# Designing a minibinder against a DUF86 protein

The target was a DUF86 domain-containing protein from Bacteroidota. Its binding site spanned helical segments and the loop between them, mixing hydrophobic side chains with charged and polar ones.

Target sequence: MNAETNKYLFDIQASIDTIISHLDGVTDLQHYKKDAKTIDAVERRLAIIGEALWKADKINNTLPITNKIKIIGLRHILVHDYDLIDDEAIWTICKKYLPVLKTEVMDILSKQ

The starting design, a helical minibinder of 82 residues: MPKSFEEFLEKEFKTPAERKAIKKMMKKFIRKYFVPEDEVSKEFSKVANLDGDYQFLALLAKYVKKKFPKEFKKLVKEAKKQ

Structure prediction before any mutation:
Amino acid sequence: MNAETNKYLFDIQASIDTIISHLDGVTDLQHYKKDAKTIDAVERRLAIIGEALWKADKINNTLPITNKIKIIGLRHILVHDYDLIDDEAIWTICKKYLPVLKTEVMDILSKQ
Amino acid sequence: MPKSFEEFLEKEFKTPAERKAIKKMMKKFIRKYFVPEDEVSKEFSKVANLDGDYQFLALLAKYVKKKFPKEFKKLVKEAKKQ
Repeated sequence: MNAETNKYLFDIQASIDTIISHLDGVTDLQHYKKDAKTIDAVERRLAIIGEALWKADKINNTLPITNKIKIIGLRHILVHDYDLIDDEAIWTICKKYLPVLKTEVMDILSKQ
Repeated sequence: MPKSFEEFLEKEFKTPAERKAIKKMMKKFIRKYFVPEDEVSKEFSKVANLDGDYQFLALLAKYVKKKFPKEFKKLVKEAKKQ
């Protein structure tokens, strides 16, 4: 496997783990919406994840990542007009899409 | 060709009311794209250009206006009253 692709996949994995750490003790959407520091940190990490996936996809567009278009599209939104996405959508991405992405990235990295 | 999403908006949506309306429609669609999954969101995913940076948003703006032209006209009218 290409070493640069592995770097981006490790960056994704590390960034997902950072988001999980930030959300530790954040029990629901209402608590999340009140926590401006956590919101800012999560959005920054999601943009990093989308950027890394976008770069990995340019090297190898056959990576078995189910929600690739959505995750990369999220980076485009966050960078170019962050007002177009609300906290509920970000919360759903963290709870629904990131666990699947983490599993998929771990699987790819385990196969080398 | 526009070099940014802001330049695209000014070229494609010539009034402040139109730009406000299309952003409101985009925000509503983006929420549906991530929170619930539906057939419109899946159709757009098939045509989205992953190599496009701001062009992802430009394509989305054109797409939601094409799919919901009556809502666009309604929101433009509402934006003019503000």

At the start, binder helix 2 lay against target L74, I77, L84, I85 and I93. The binder loop carrying L50, G52 and D53 met target W54, R75, H76 and H80, while helix 4 covered the surface around target I77. All structures and effects described here came from computational prediction, and none was measured.

## Helix 2 and the loop facing target R75

Introducing I30->M + G52->Y + D53->I in the first round was predicted to lower binding to the target. Binder D53 had formed a salt bridge with target R75 and a hydrogen bond with H80, neither of which isoleucine can make. Y52 and I53 found no steady partners, M30 lost target I85, and the binder shifted. Any of these changes could have contributed, and the starting design remained the current lead.

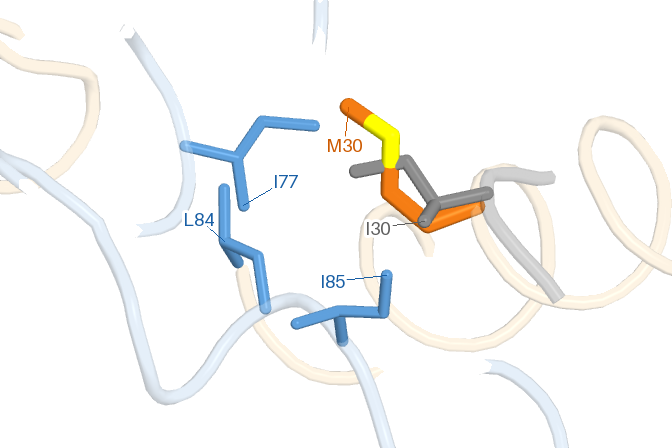
I30->M beside target I77, L84 and I85, with the old side chain in gray, the new one in orange and target residues in blue. Here and below, any dashes link polar atoms that lie close in one sampled model; the text follows the consensus of the predictions, so the two can differ.

As a result of Y33->R + L50->W + L57->K, much of the predicted affinity was lost. The variant could not be placed reliably, leaving only the old contacts as clues. Binder L57 had rested on target I77, H80 and L84, probably a poor setting for a charge. Tryptophan may also have crowded target I69 and I72, and arginine may have repelled target K70.

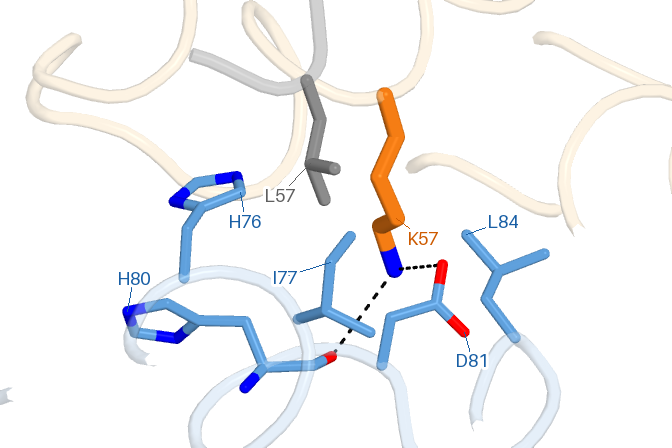
L57->K with target I77, H80 and L84.

With K27->F + R31->K + L57->W, the modelled hold on the target loosened greatly, and no dependable binding arrangement emerged. Binder K27 had lain against target L84, and R31 had paired with target D86 and E88. Lysine preserved the charge at position 31, whereas tryptophan added considerable bulk at 57, so crowding was a plausible but unproven cause.

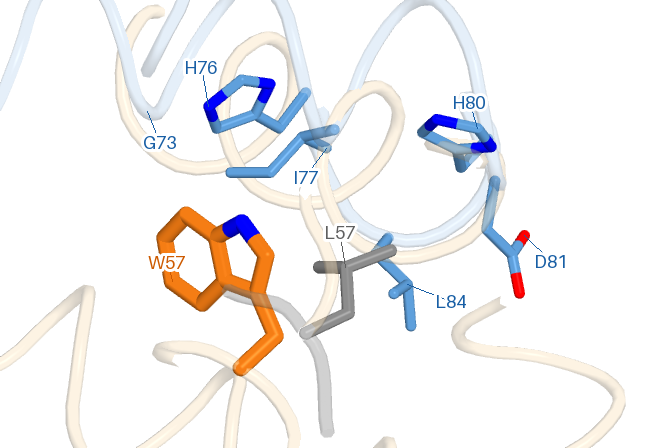
L57->W, with the variant laid onto the earlier pose, near target H76, I77, H80 and L84.

Introducing E37->Q + S45->A + D53->N was predicted to lower binding sharply. The amides kept roughly the shape of the acids but removed the charges that had paired with target K70 and R75. Binder S45 had only grazed target I69. Lost electrostatic attraction may have mattered, although the new complex was too uncertain to inspect.

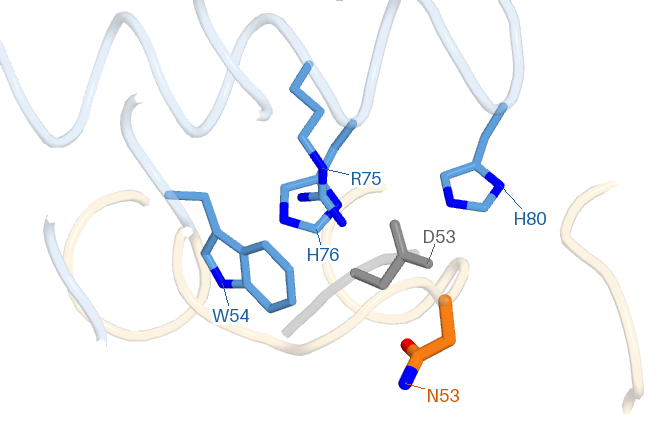
D53->N with target W54, R75, H76 and H80.

As a result of K28->E + D53->E + A79->E, predicted affinity was gained, and this variant became the current lead. Binder E53 kept the aspartate's interactions with target W54, R75 and H80 and, being one carbon longer, also reached H76. Helix 2 gave up contacts with target E88 and A89. The extra reach may have helped, but binder positions 28 and 79, though without steady target contacts, changed the overall charge at the same time.

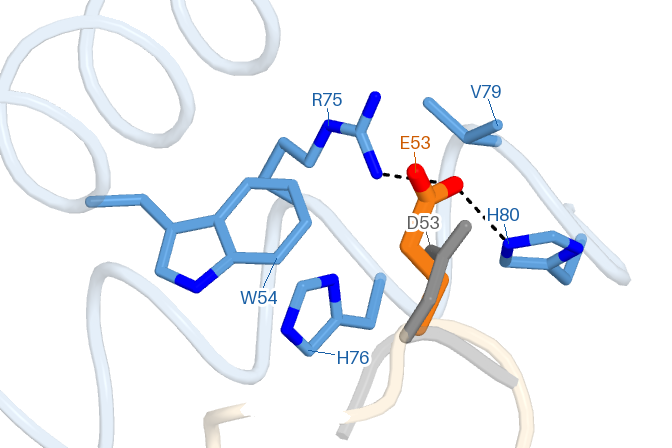
D53->E among target W54, R75, H76 and H80.

With F5->N + K23->E + F34->L, the computed hold loosened drastically, and the binder's position became uncertain. Binder F34 had spread across target K70, L74, I77, I85 and I93, a surface that leucine might cover less fully. Binder F5 and K23 had both met target D81, and reversing the lysine's charge would set acid against acid.

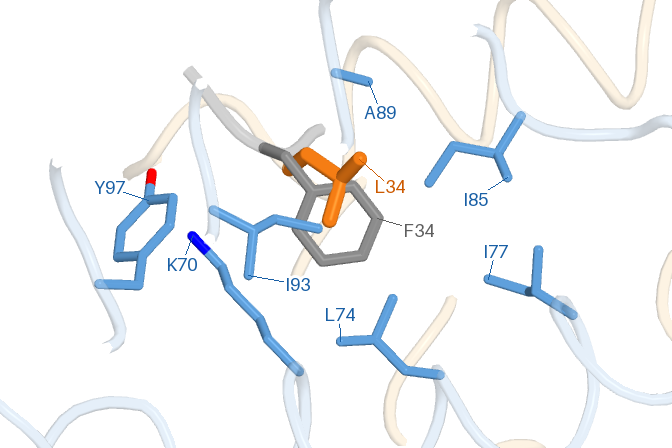
F34->L with target K70, L74, I77, I85 and I93.

Introducing V35->A + S45->D + E53->Q was predicted to leave binding about intact, and the edits were not kept. Binder Q53 lost the salt bridge to target R75 and made only a backbone hydrogen bond with H80. Meanwhile D45 settled against target I69, and A35 stayed marginal. Either the salt bridge was dispensable here or another edit made up for it.

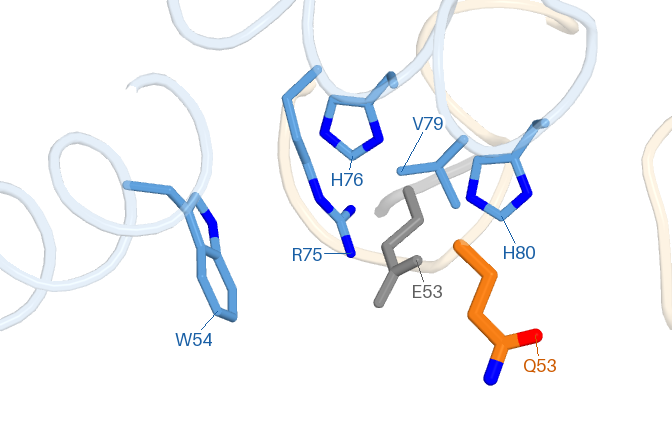
E53->Q beside target W54, R75, H76 and H80.

As a result of L50->I + G52->L + E53->D, a great deal of predicted affinity was lost, along with any well-defined placement. Aspartate at binder position 53 had been compatible with the starting interface, which cast suspicion on its neighbors. Glycine permits backbone angles that leucine disfavors, and isoleucine branches close to the backbone, so either edit might have distorted the loop.

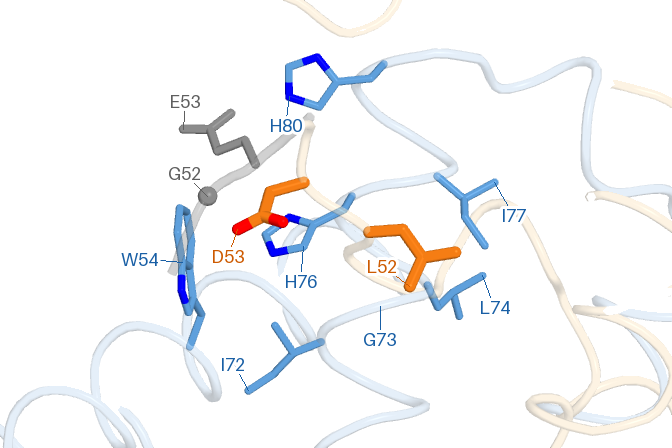
E53->D and G52->L, with the variant laid onto the earlier pose, near target W54, H76 and H80.

With K27->R + L50->M, the modelled hold loosened markedly. Binder M50 still lay against target I69 and I72 and kept the backbone hydrogen bond with W54, losing only the one with H76. R27 stayed on target L84 and added a hydrogen bond to the backbone of D83. These modest differences did not explain so large a drop.

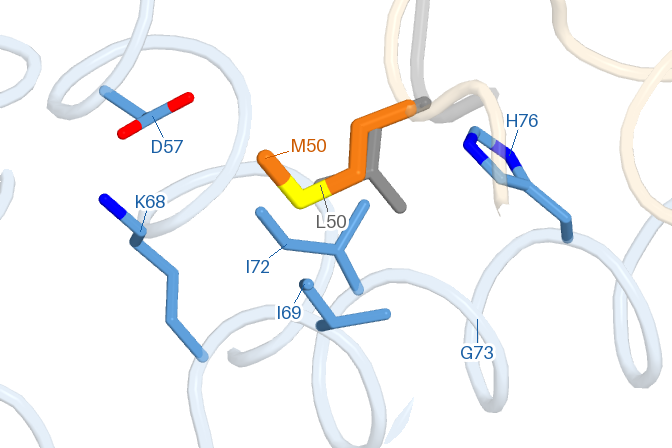
L50->M beside target I69, I72 and H76.

## The end of helix 2 and the length of helix 4

Introducing P36->E + E37->D + Y54->F was predicted to raise binding, and all three edits entered the current lead. Binder E37 had by then lost its steady contact, and the shorter D37 restored a salt bridge with target K70. E36 gave up proline's contacts with target K96 and Y97, V35 regained target E88 and A89, and R31 lost its pairing with target D86. F54, like the tyrosine, only brushed target H80. The end of helix 2 may have found a better seat.

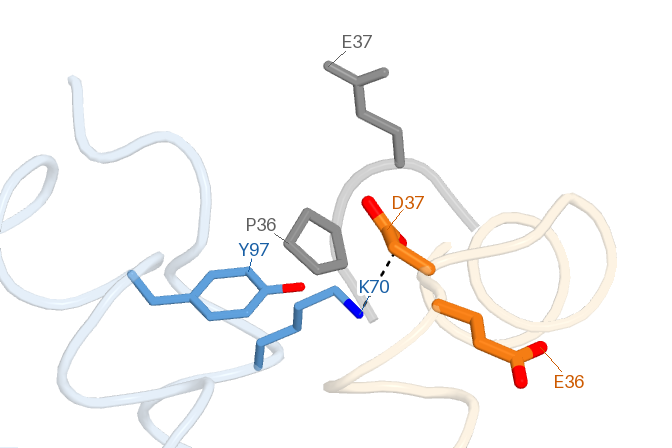
P36->E and E37->D, with the old binder laid onto the new pose, near target K70 and Y97.

As a result of R31->K + D37->G + F54->G, computed affinity fell steeply. Binder K31 formed salt bridges with target D86 and E88, but G37 could not pair with target K70, and E53 lost its contact with target W54 and its hydrogen bond to H80. The glycines may have made the backbone too flexible, at a cost that new ion pairs did not repay.

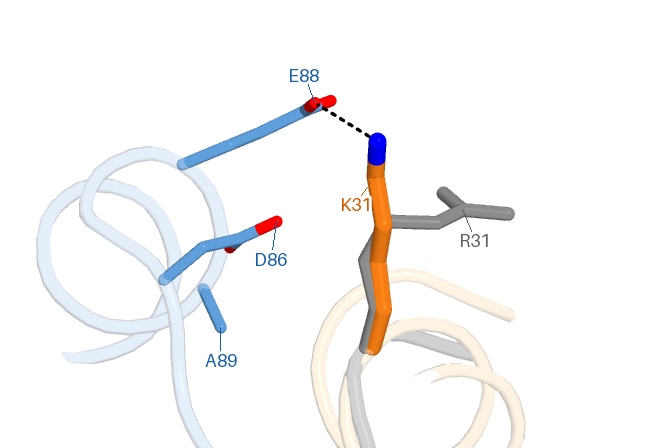
R31->K beside target D86, E88 and A89.

With L59->F + Y63->F, the predicted hold tightened, and the variant became the current lead. Neither position on binder helix 4 made steady contact with the target before or after, so the contacts offered no explanation. The phenylalanines may have improved packing within the binder and so supported its binding face.

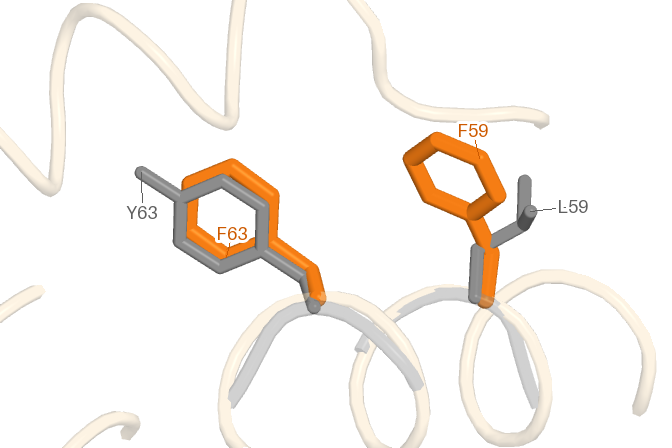
L59->F and Y63->F, with no target residue close enough to be drawn.

## The hydrophobic patch and its polar rim

Introducing Y33->D + F56->Y was predicted to lower binding. Binder D33 traded the ring's packing against target K70 for a salt bridge, while neighboring F34 lost target L74 and gained contact with Y97. Y56 kept the same partners, target G73, H76 and I77. Losing one ring's support or partly burying the other's new hydroxyl could each have been costly.

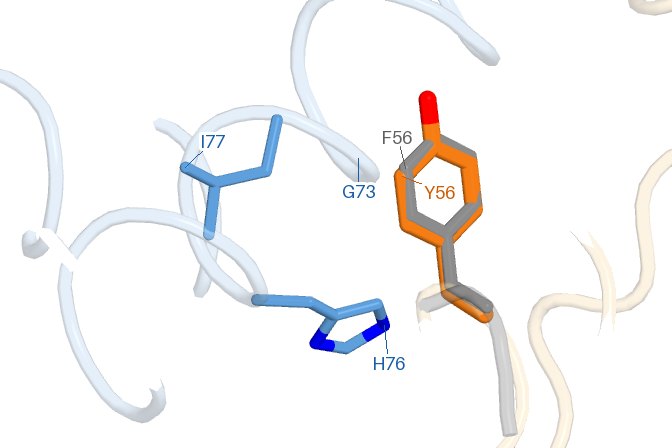
F56->Y against target G73, H76 and I77.

As a result of F34->Y + E53->Y + F54->H, predicted affinity was lost. Binder Y34 kept the ring's packing and added hydrogen bonds to the backbone of target K70 and L74. However, Y53 lay on target H76 and H80 without pairing with R75, and H54 had no steady partner. Hydrogen bonds that replace bonds to water often bring little net gain, and these may not have offset the changes in the loop.

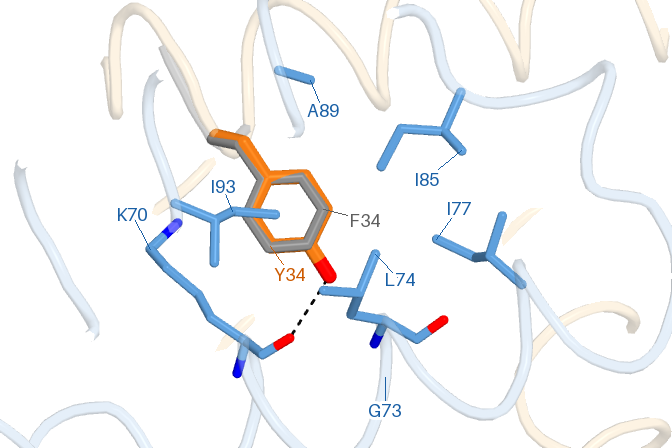
F34->Y among target K70, L74, I85 and I93.

With V35->R + G52->W + F54->H, the modelled hold loosened severely. Binder R35 left valine's place on target E88 and A89 and made a backbone hydrogen bond with K96. W52 only skimmed target W54 despite its size, while H54 leaned on target H80. Lost packing or strain from replacing the loop glycine may have been responsible.

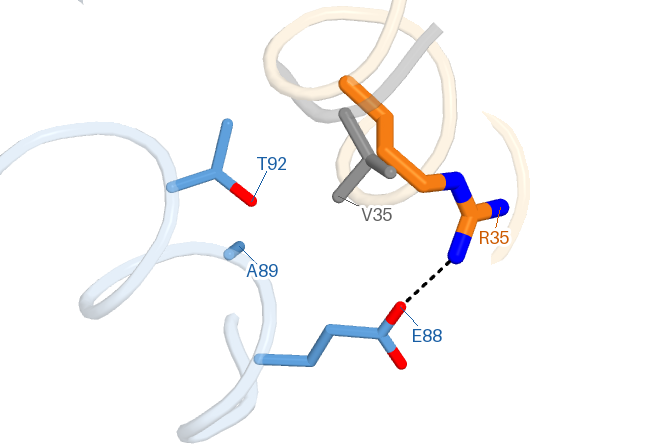
V35->R near target E88, A89 and T92.

Introducing F34->T + L50->R + F54->W was predicted to lower binding. The small T34 touched target A89 and I93 but no longer reached K70, L74 or I85. Binder R50 paired with target D57, yet lost I72 and came close to the like charge of K68. Binder W54 gained packing on target H80, apparently too little to replace the hydrophobic contact lost elsewhere.

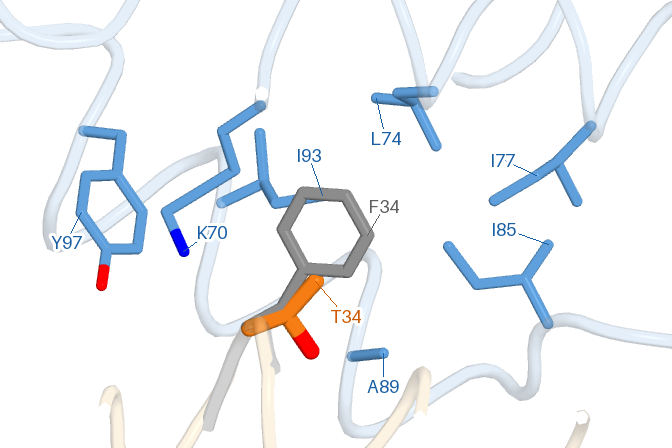
F34->T with target K70, L74, I85, A89 and I93.

As a result of Y33->E + F34->Y + L50->K, much of the computed affinity was lost. Binder E33 and K50 had no lasting contacts, whereas their predecessors had covered target K70, I69 and I72. Y34 still bonded to the backbone of target K70 but lost L74, I85 and I93. Tyrosine had kept that packing in an earlier round, which suggested that the accompanying charged residues helped to dislodge it.

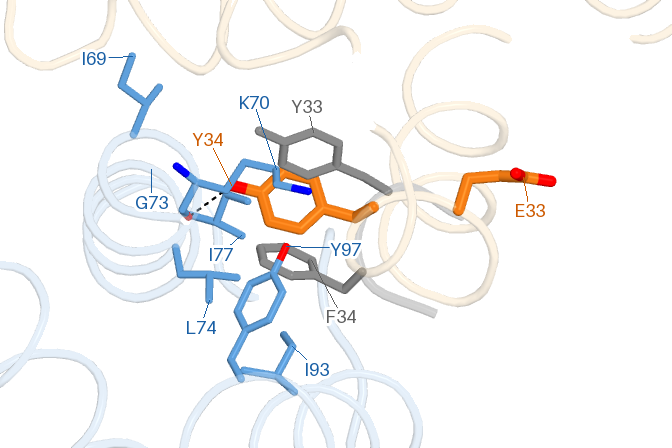
F34->Y and Y33->E near target K70, L74, I93 and Y97.

With I30->V + E53->M, the predicted hold loosened greatly. The shorter V30 no longer reached target I77, and M53 kept none of glutamate's contacts with target W54, R75 and H80. Binder K23 also lost its salt bridge to target D81, and binder E6 approached the like charge of target D83. The damage seemed to involve both the hydrophobic center and its rim.

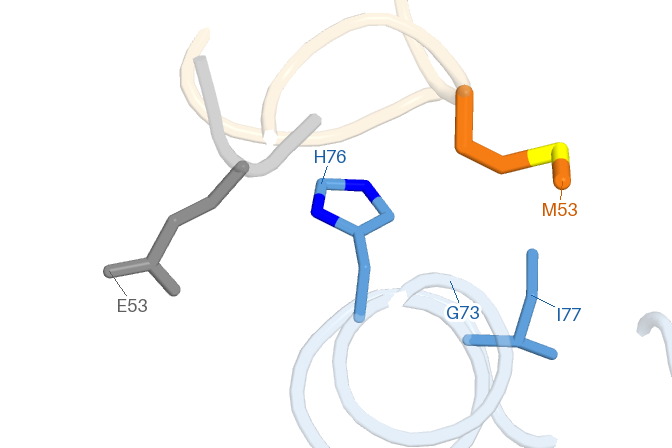
E53->M, with the old binder laid onto the new pose, near target G73, H76 and I77.

## The whole interface

The best design came from the twelfth round and carried K28->E + P36->E + E37->D + D53->E + Y54->F + L59->F + Y63->F + A79->E. It was predicted to bind far better than the start, with a confidently modelled interface.

Its sequence: MPKSFEEFLEKEFKTPAERKAIKKMMKEFIRKYFVEDDEVSKEFSKVANLDGEFQFLAFLAKFVKKKFPKEFKKLVKEEKKQ

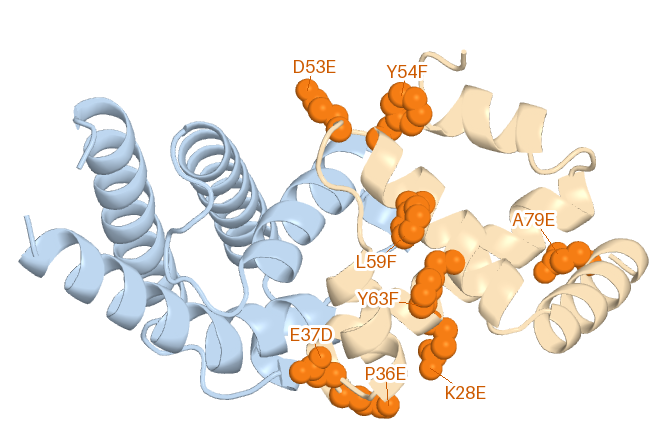
The final complex, with the target in pale blue, the binder in pale orange and side chains that differ from the start as orange spheres.

The predictions favored a hydrophobic center on the binder: F34 over target L74, I85 and I93, with I30, F56 and L57 around target I77, and L50 on target I69 and I72. Around it they favored complementary charges, with binder K23 facing target D81, D37 facing target K70, and E53 reaching target R75 and H80, although glutamine at 53 was tolerated in one combination. They also favored keeping binder Y33 and G52, and placing phenylalanines at 59 and 63, outside the interface.

The predictions disfavored variants with charges at binder positions 33, 50 or 57, smaller or more polar side chains at 34, bulk at 52, or hydrophobic residues at 53. Even conservative replacements of I30 and L50 appeared only in poorer variants. Because every round combined edits, these preferences were inferences about each position, and new salt bridges or hydrogen bonds did not by themselves signal better predicted binding.